Researcher: The target is a putative bacterial L-lactate dehydrogenase operon regulatory protein, or one domain of it. Its site is mostly helical, with a hydrophobic patch bordered by charged residues.

Target sequence: MADDPDYSFDILEARYAIEASTAWHAAMRATPGDKEKIQLCFEATLSEDPDIASQADVRFHLAIAEASHNIVLLQTMRGFFDVLQSSVKHSRQRMYLVPPVFSQLTEQHQAVIDAIFAGDADGARKAMMAHLSFVHTTMKRFDERSGSPRTDYPPAR

Starting 86-residue minibinder: HDDDDDMDVLEKVLLVLLKLVGKIFRREKRNGASDDSLEVLRSMMRVLMRLLRTVRRAKRNGEPIDFDEPMDKVQDIMRDLARVVQ

Structure prediction before any mutation:
């Protein structure tokens, strides 16, 4: 059964639409104080403790929503993380334990930061969308490996 | 103009949330959720649709809205949604 019992994938799809906008607006509206907070949250995602890193991931996305200076976007993002509390943290903790995934998440967060700090609204939107697409694909791969016995047979070369 | 952008953002958020709650409603119904749980989800959709109509009317008429009221409703919906999916 491919259903998502905790609705993580449905919420991620909604986040994709909303966070394209938070990143775009943050690039246009972030103050120097907002940029400092985003940078500090990003640095906390580098923790070797996956619980700390996954909590910092949530704060990173919320800091970008704060930097959008749009109360609708911010309160919507707070709601998504409230709905998904334990489920989102567990999935992110799992991602932070896999070194290639951790490295890619870090590169993607940096790309979002770089675009926001440069005031490149379209670039920030694209970077956030790419990041959330990677998260979506990675969560599906983790579920396939955990949730079903599968024979994964690569082509002979 | 900030007011036009804020109205457009609110409309998009309401559409995204309506789609999300609708997906949850259909899956909860398929999974045999109680009539009470389904009615909570229907009520959320009715509120979101009413807010969406209000925003669209204000945009058509060039009128401002008070963002506090719709955001209070959105927060109530998200809180109730957490209970339904828990």
């Amino acid at each position: 059964m491919a259903d998502d019992p905790d609705y993580s994938f449905d919420i991620l799809e909604a986040r994709y639409a909303i966070e394209a906008s938070t990143a775009w607006h943050a690039a246009m509206r972030a103050t120097p104080g907002d940029k400092e907070k985003i940078q500090l949250c990003f640095e906390a995602t580098l923790s070797e403790d996956p619980d700390i890193a996954s909590q910092a991931d949530v704060r990173f996305h919320l800091a970008i929503a704060e930097a959008s200076h749009n109360i609708v976007l911010l309160q919507t993002m707070r709601g998504f993380f409230d709905v998904l509390q334990s489920s989102v943290k567990h999935s992110r903790q799992r991602m932070y334990l896999v070194p290639p995934v951790f490295s890619q998440l870090t590169e993607q967060h940096q790309a979002v930061i770089d675009a926001i700090f440069a005031g490149d609204a379209d670039g920030a939107r694209k970077a956030m969308m790419a990041h959330l697409s990677f998260v979506h694909t990675t969560m599906k791969r983790f579920d396939e490996r955990s949730g079903s016995p599968r024979t994964d047979y690569p082509p002979a070369r | 103009h900030d007011d036009d952008d804020d109205m457009d953002v609110l409309e998009k958020v309401l559409l995204v949330l309506l789609k999300l709650v609708g997906k949850i409603f259909r899956r909860e119904k398929r999974n045999g959720a109680s009539d009470d749980s389904l009615e909570v989800l229907r009520s959320m959709m009715r509120v979101l649709m009413r807010l969406l109509r209000t925003v669209r009317r204000a945009k058509r008429n060039g009128e401002p809205i008070d963002f506090d009221e719709p955001m209070d409703k959105v927060q109530d919906i998200m809180r109730d949604l957490a209970r339904v999916v828990q």

Modeller: The binder meets that site mainly through helices 1 and 3. All structures and outcomes here come from comparing computed predictions, not from measurement.

Researcher: Binder Val16 rests against target Ala14 and Ile18. Does V16S make it a weaker binder?

Modeller: Yes, far weaker in the prediction, with no reliable pose. Serine is probably too small and polar for that hydrophobic surface.

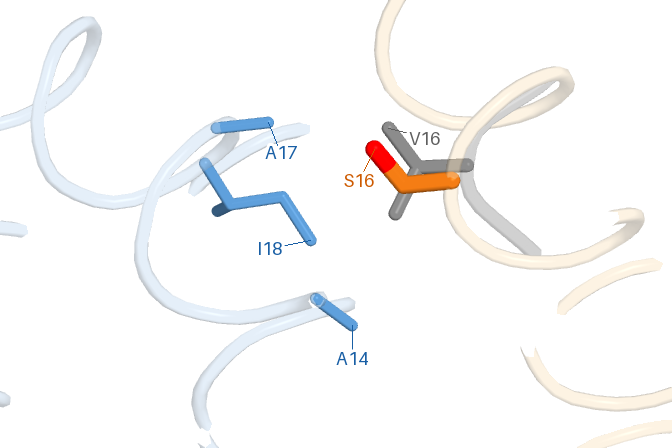
V16S near target Ala14, Ala17 and Ile18, with the old side chain gray, the new one orange and target residues blue. Dashes in these pictures mark polar contacts in a single prediction; some don't hold up in repeat predictions, and the text doesn't count them.

Researcher: Binder Val9 touches target Val72 and Leu73. Does V9A make the association less stable?

Modeller: No, it is predicted to be more stable, so this becomes the working design. Alanine keeps both contacts, while binder Lys12 replaces Val13 against target Ile18. A smaller side chain may let helix 1 settle better.

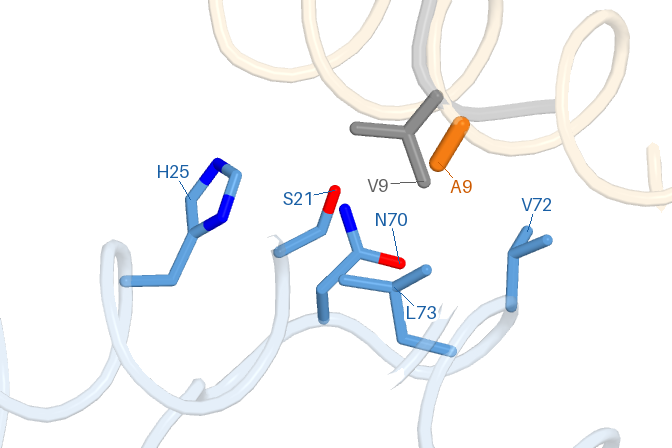
V9A beside target Val72 and Leu73.

Researcher: Binder Leu17 started against target Phe80, and Met71 against target Val72 and Gln75. How do L17Y and M71N affect the thermodynamic favourability of binding?

Modeller: Predicted favourability drops sharply, and no dependable pose emerges. Tyrosine may crowd the interface, or asparagine may sacrifice hydrophobic contact; this round cannot separate them.

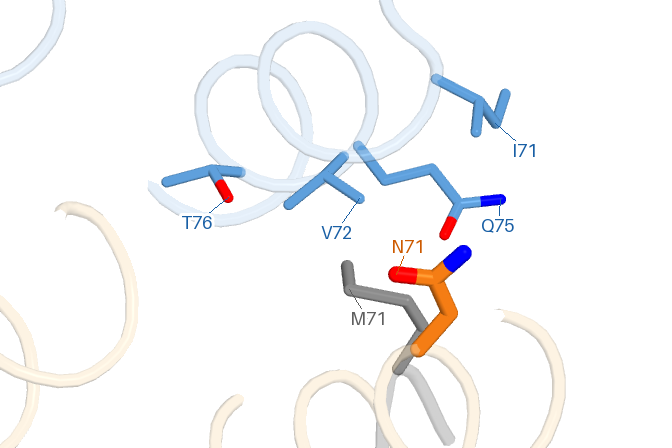
M71N near target Val72 and Gln75.

Researcher: Binder Ala9 and Met71 share target Val72, and Val85 meets target Tyr7. What consequence do A9V, M71F and V85K have?

Modeller: Modelled binding becomes much weaker. The binder shifts: valine meets target Ile18 and Leu73, phenylalanine keeps methionine's partners, and lysine finds no lasting contact. Undoing the helpful alanine plausibly contributes.

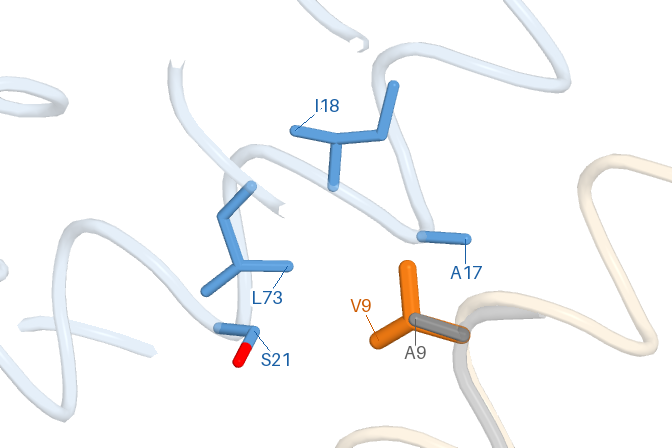
A9V near target Ile18 and Leu73, with the old binder overlaid on the new pose.

Researcher: Binder Asp5 bonds with target His25 and Arg29, and Ala82 touches target Val83. Would D5E with A82K leave binding unaffected?

Modeller: Yes, essentially, in the prediction, so neither is kept. Lysine adds a salt bridge to target Asp82 and a hydrogen bond to Gln85, while glutamate loses target His25. These changes may cancel.

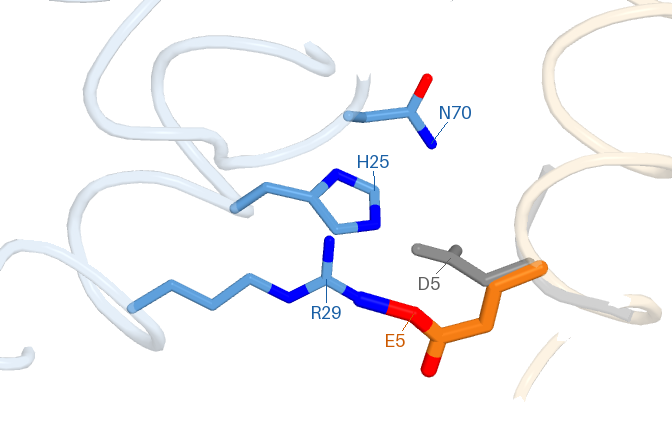
D5E beside target His25 and Arg29.

Researcher: Binder Ala9 and Leu10 both contact target Val72. Should I prioritize A9G with L10F?

Modeller: No, predicted binding falls steeply, leaving the pose uncertain. Glycine could loosen the helix, and phenylalanine could be too bulky.

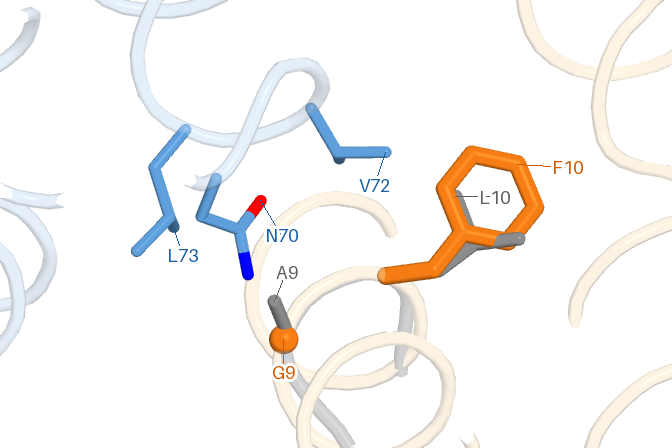
A9G and L10F near target Val72 and Leu73.

Researcher: Binder Asn31 has no consistent target partner. Does N31H weaken binding?

Modeller: No, predicted binding is about the same, and the working design stands. Histidine only grazes target Ala2 and Asp3, probably too lightly to matter.

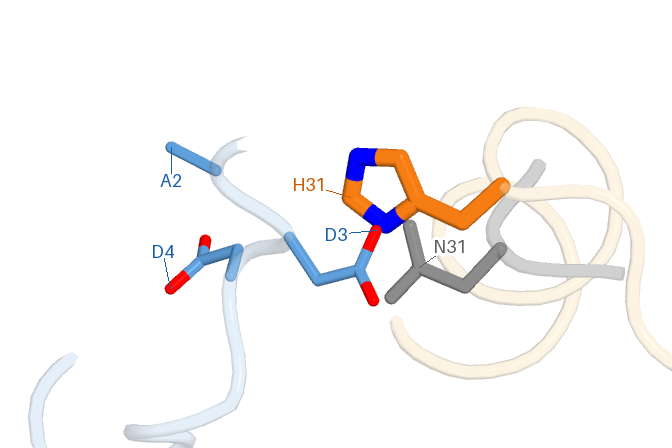
N31H near target Ala2 and Asp3.

Researcher: Binder Glu28 hydrogen-bonds to target Tyr7, binder Gln75 bonds to the backbone of target Gln75, and Ala82 touches target Val83. Do E28M, Q75M and A82K destabilize the association?

Modeller: No, computed stability rises, and all three join the working design. The methionines lie against target Tyr7 and Gln75, and lysine again reaches target Asp82 and Gln85. Nonpolar packing may suit these edges better than exposed hydrogen bonds, though no single edit can be credited.

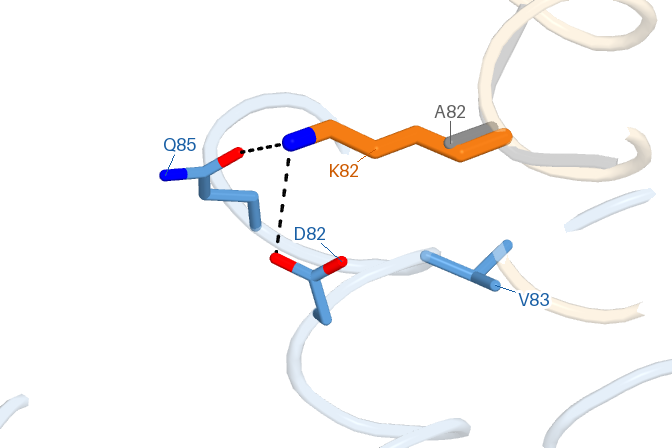
A82K beside target Asp82, Val83 and Gln85.

Researcher: Binder Asp6 bonds to target Asn70, Lys23 meets target Asp10 and Glu13, and Met75 touches target Gln75. How do D6M, K23R and M75I affect favourability?

Modeller: It is predicted to change little, so none is kept. Methionine trades the hydrogen bond for packing against target Ile71 and Val72, arginine bridges both acids, and isoleucine only brushes target Gln75. Gains may offset losses.

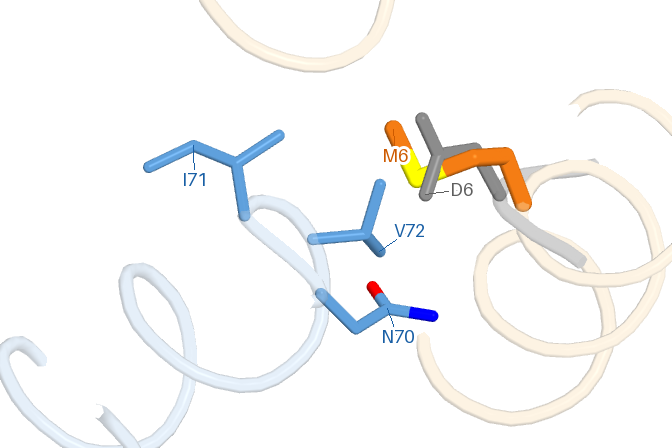
D6M near target Asn70, Ile71 and Val72.

Researcher: Binder Lys23 pairs with target Glu13, and Met71 rests on target Val72. What do K23H and M71S do to binding?

Modeller: It is expected to weaken. Histidine loses the salt bridge and scarcely reaches target Asp10, while serine contacts target Ile71 instead of Val72. Either loss could be responsible.

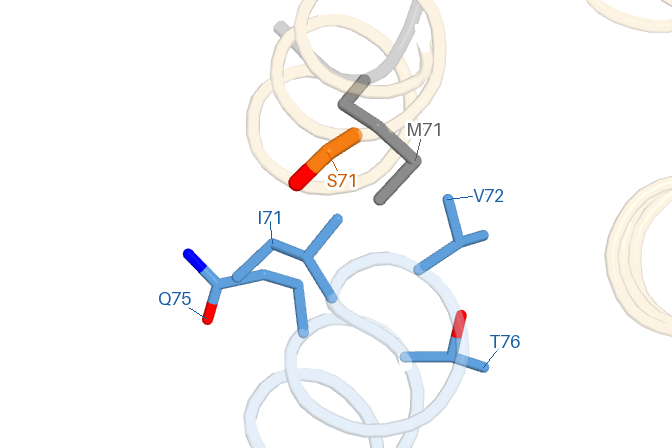
M71S beside target Ile71 and Val72.

Researcher: Binder Asn31 now grazes target Tyr7, and Met78 covers target Thr76, Gly79, Phe80 and Val83. Is it true that N31H with M78F leaves binding unaffected?

Modeller: No, predicted binding rises, and both enter the working design. Histidine rests on target Pro5, and phenylalanine covers methionine's patch, perhaps filling it more fully. N31H alone was neutral in an earlier design, which points tentatively to M78F.

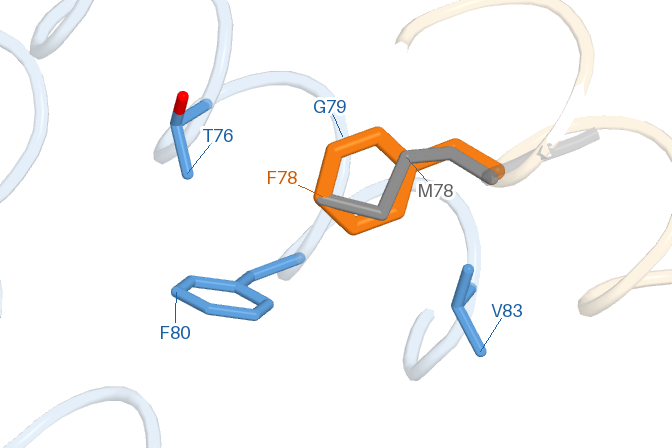
M78F against target Thr76, Gly79, Phe80 and Val83.

Researcher: Binder Lys12 touches target Ile18, Lys82 bridges to target Asp82, and Val85 meets target Tyr7. Should I prioritize K12L, K82G and V85I together?

Modeller: There is no particular reason to; predicted binding is similar, and they are not adopted. Leucine and isoleucine keep the old partners, while glycine loses the salt bridge. That bridge may be dispensable, or the other edits may compensate.

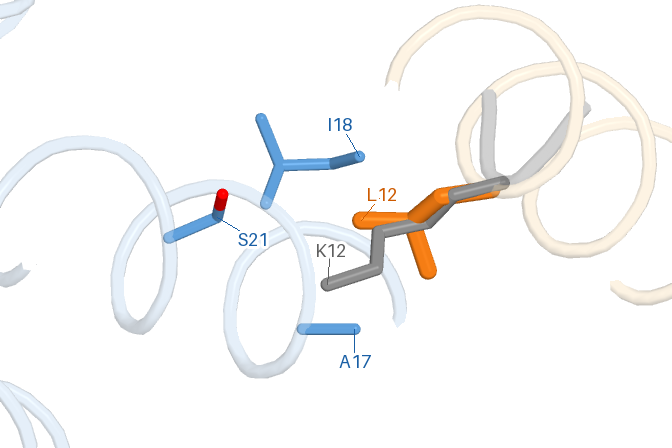
K12L near target Ala17, Ile18 and Ser21.

Researcher: Binder Ile24 leans on target Tyr7, and Phe78 covers the patch around target Phe80. Do I24K and F78T make a weaker binder?

Modeller: Yes, weaker as modelled. The pose moves, with lysine pairing with target Asp4, and threonine touching target Phe80 and making a backbone hydrogen bond with Tyr7. These polar contacts apparently cannot replace the lost hydrophobic coverage.

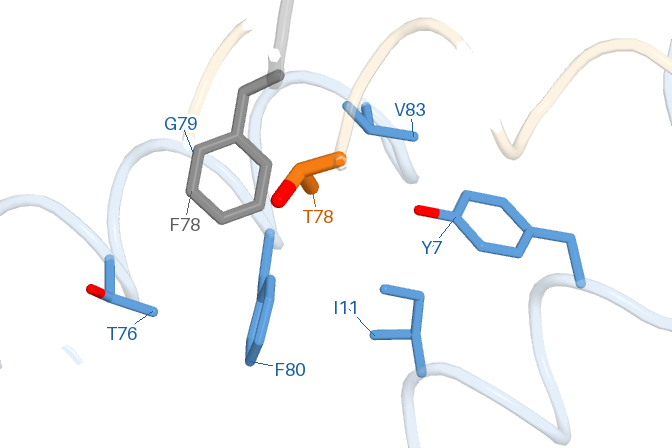
F78T near target Tyr7 and Phe80.

Researcher: Binder Val13 contacts target Val72 and Thr76; Leu20, target Asp10, Ile11 and Ala14; and Arg27, target Pro5, Tyr7 and Asp10. Do V13A, L20V and R27H make the association less stable?

Modeller: Yes, much less stable in the prediction. The binder repositions, putting alanine on target Ile18, valine on target Tyr7 and Leu84, and histidine on target Asp3 and Pro5. Shortening all three probably spoils the fit of helix 1.

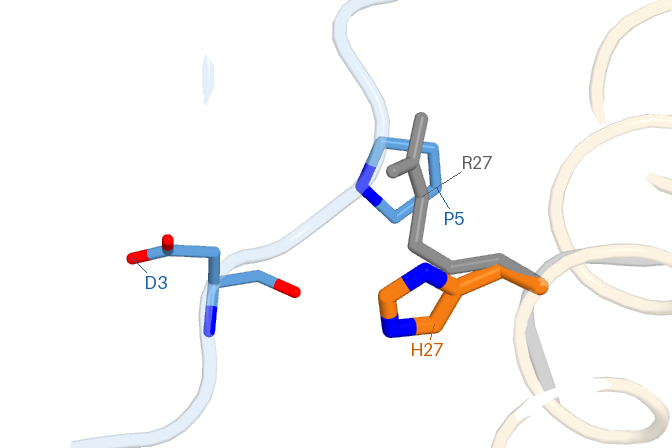
R27H near target Asp3 and Pro5, with the old binder overlaid on the new pose.

Researcher: Binder Phe78 spans target Thr76, Gly79, Phe80 and Val83. How does F78E affect favourability?

Modeller: Computed favourability falls greatly. Glutamate holds no stable target contact, probably because burying a charge on this largely nonpolar patch is costly.

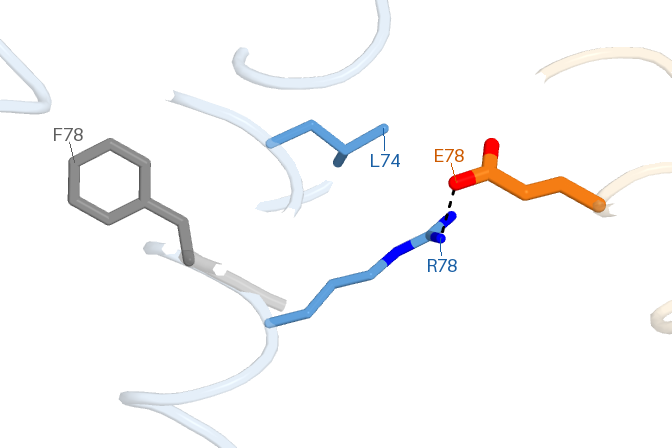
F78E with target Leu74 and Arg78, the old binder overlaid on the new pose.

Researcher: What consequence does F78R have, replacing the same ring on that patch?

Modeller: Predicted binding becomes far weaker, without a trustworthy pose. Both charges fare badly, suggesting that the patch needs a hydrophobic partner.

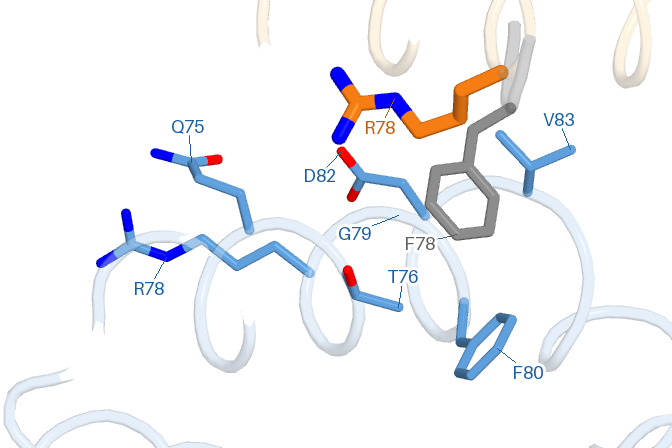
F78R near target Gly79, Phe80 and Val83.

Researcher: Binder Arg27 lies against target Pro5 and Tyr7 and bridges to Asp10. Would R27W leave binding unaffected?

Modeller: No, binding is predicted to drop. Tryptophan keeps target Pro5 and Tyr7 and adds Tyr153, but the salt bridge disappears, and binder Leu20 leaves target Ala14. Charge pairing seems more useful here than aromatic bulk.

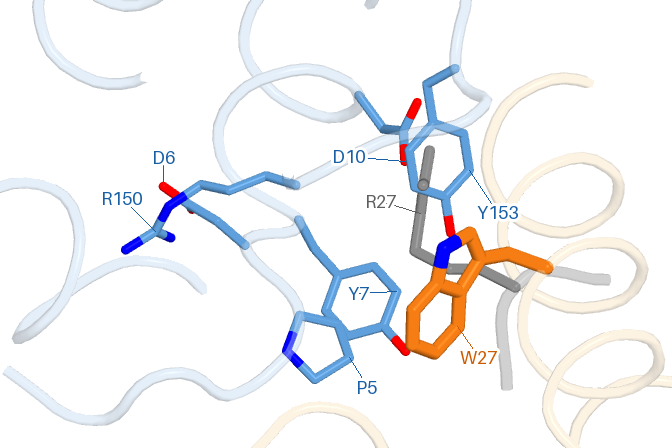
R27W among target Pro5, Tyr7, Asp10 and Tyr153.

Researcher: Which design comes out best overall?

Modeller: The working design carrying V9A, E28M, N31H, Q75M, M78F and A82K. Its interface is confidently modelled, and its predicted binding is far better than at the start.

Final sequence: HDDDDDMDALEKVLLVLLKLVGKIFRRMKRHGASDDSLEVLRSMMRVLMRLLRTVRRAKRNGEPIDFDEPMDKVMDIFRDLKRVVQ

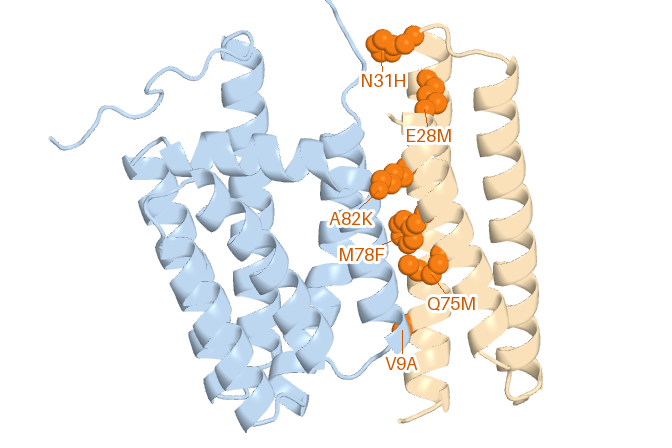
The final complex, with the target pale blue, the binder pale orange and the changed side chains as orange spheres.

Researcher: What does this target want from a binder?

Modeller: The predictions favor a hydrophobic centre with side chains sized to fit: binder Phe78 over target Gly79 and Phe80, Val16 against target Ala14 and Ile18, and a small Ala9 beside target Val72 and Leu73. Combined edits suggest, less firmly, keeping binder positions 13, 20, 24, 28, 71 and 75 nonpolar.

Around the rim they favor complementary charges, most clearly binder Arg27 with target Asp10, and possibly a basic residue at 23 for target Glu13 and an acidic one at 5 for target Arg29. They argue against either charge at binder position 78, serine at 16, tryptophan at 27, and shortening several helix 1 contact residues at once.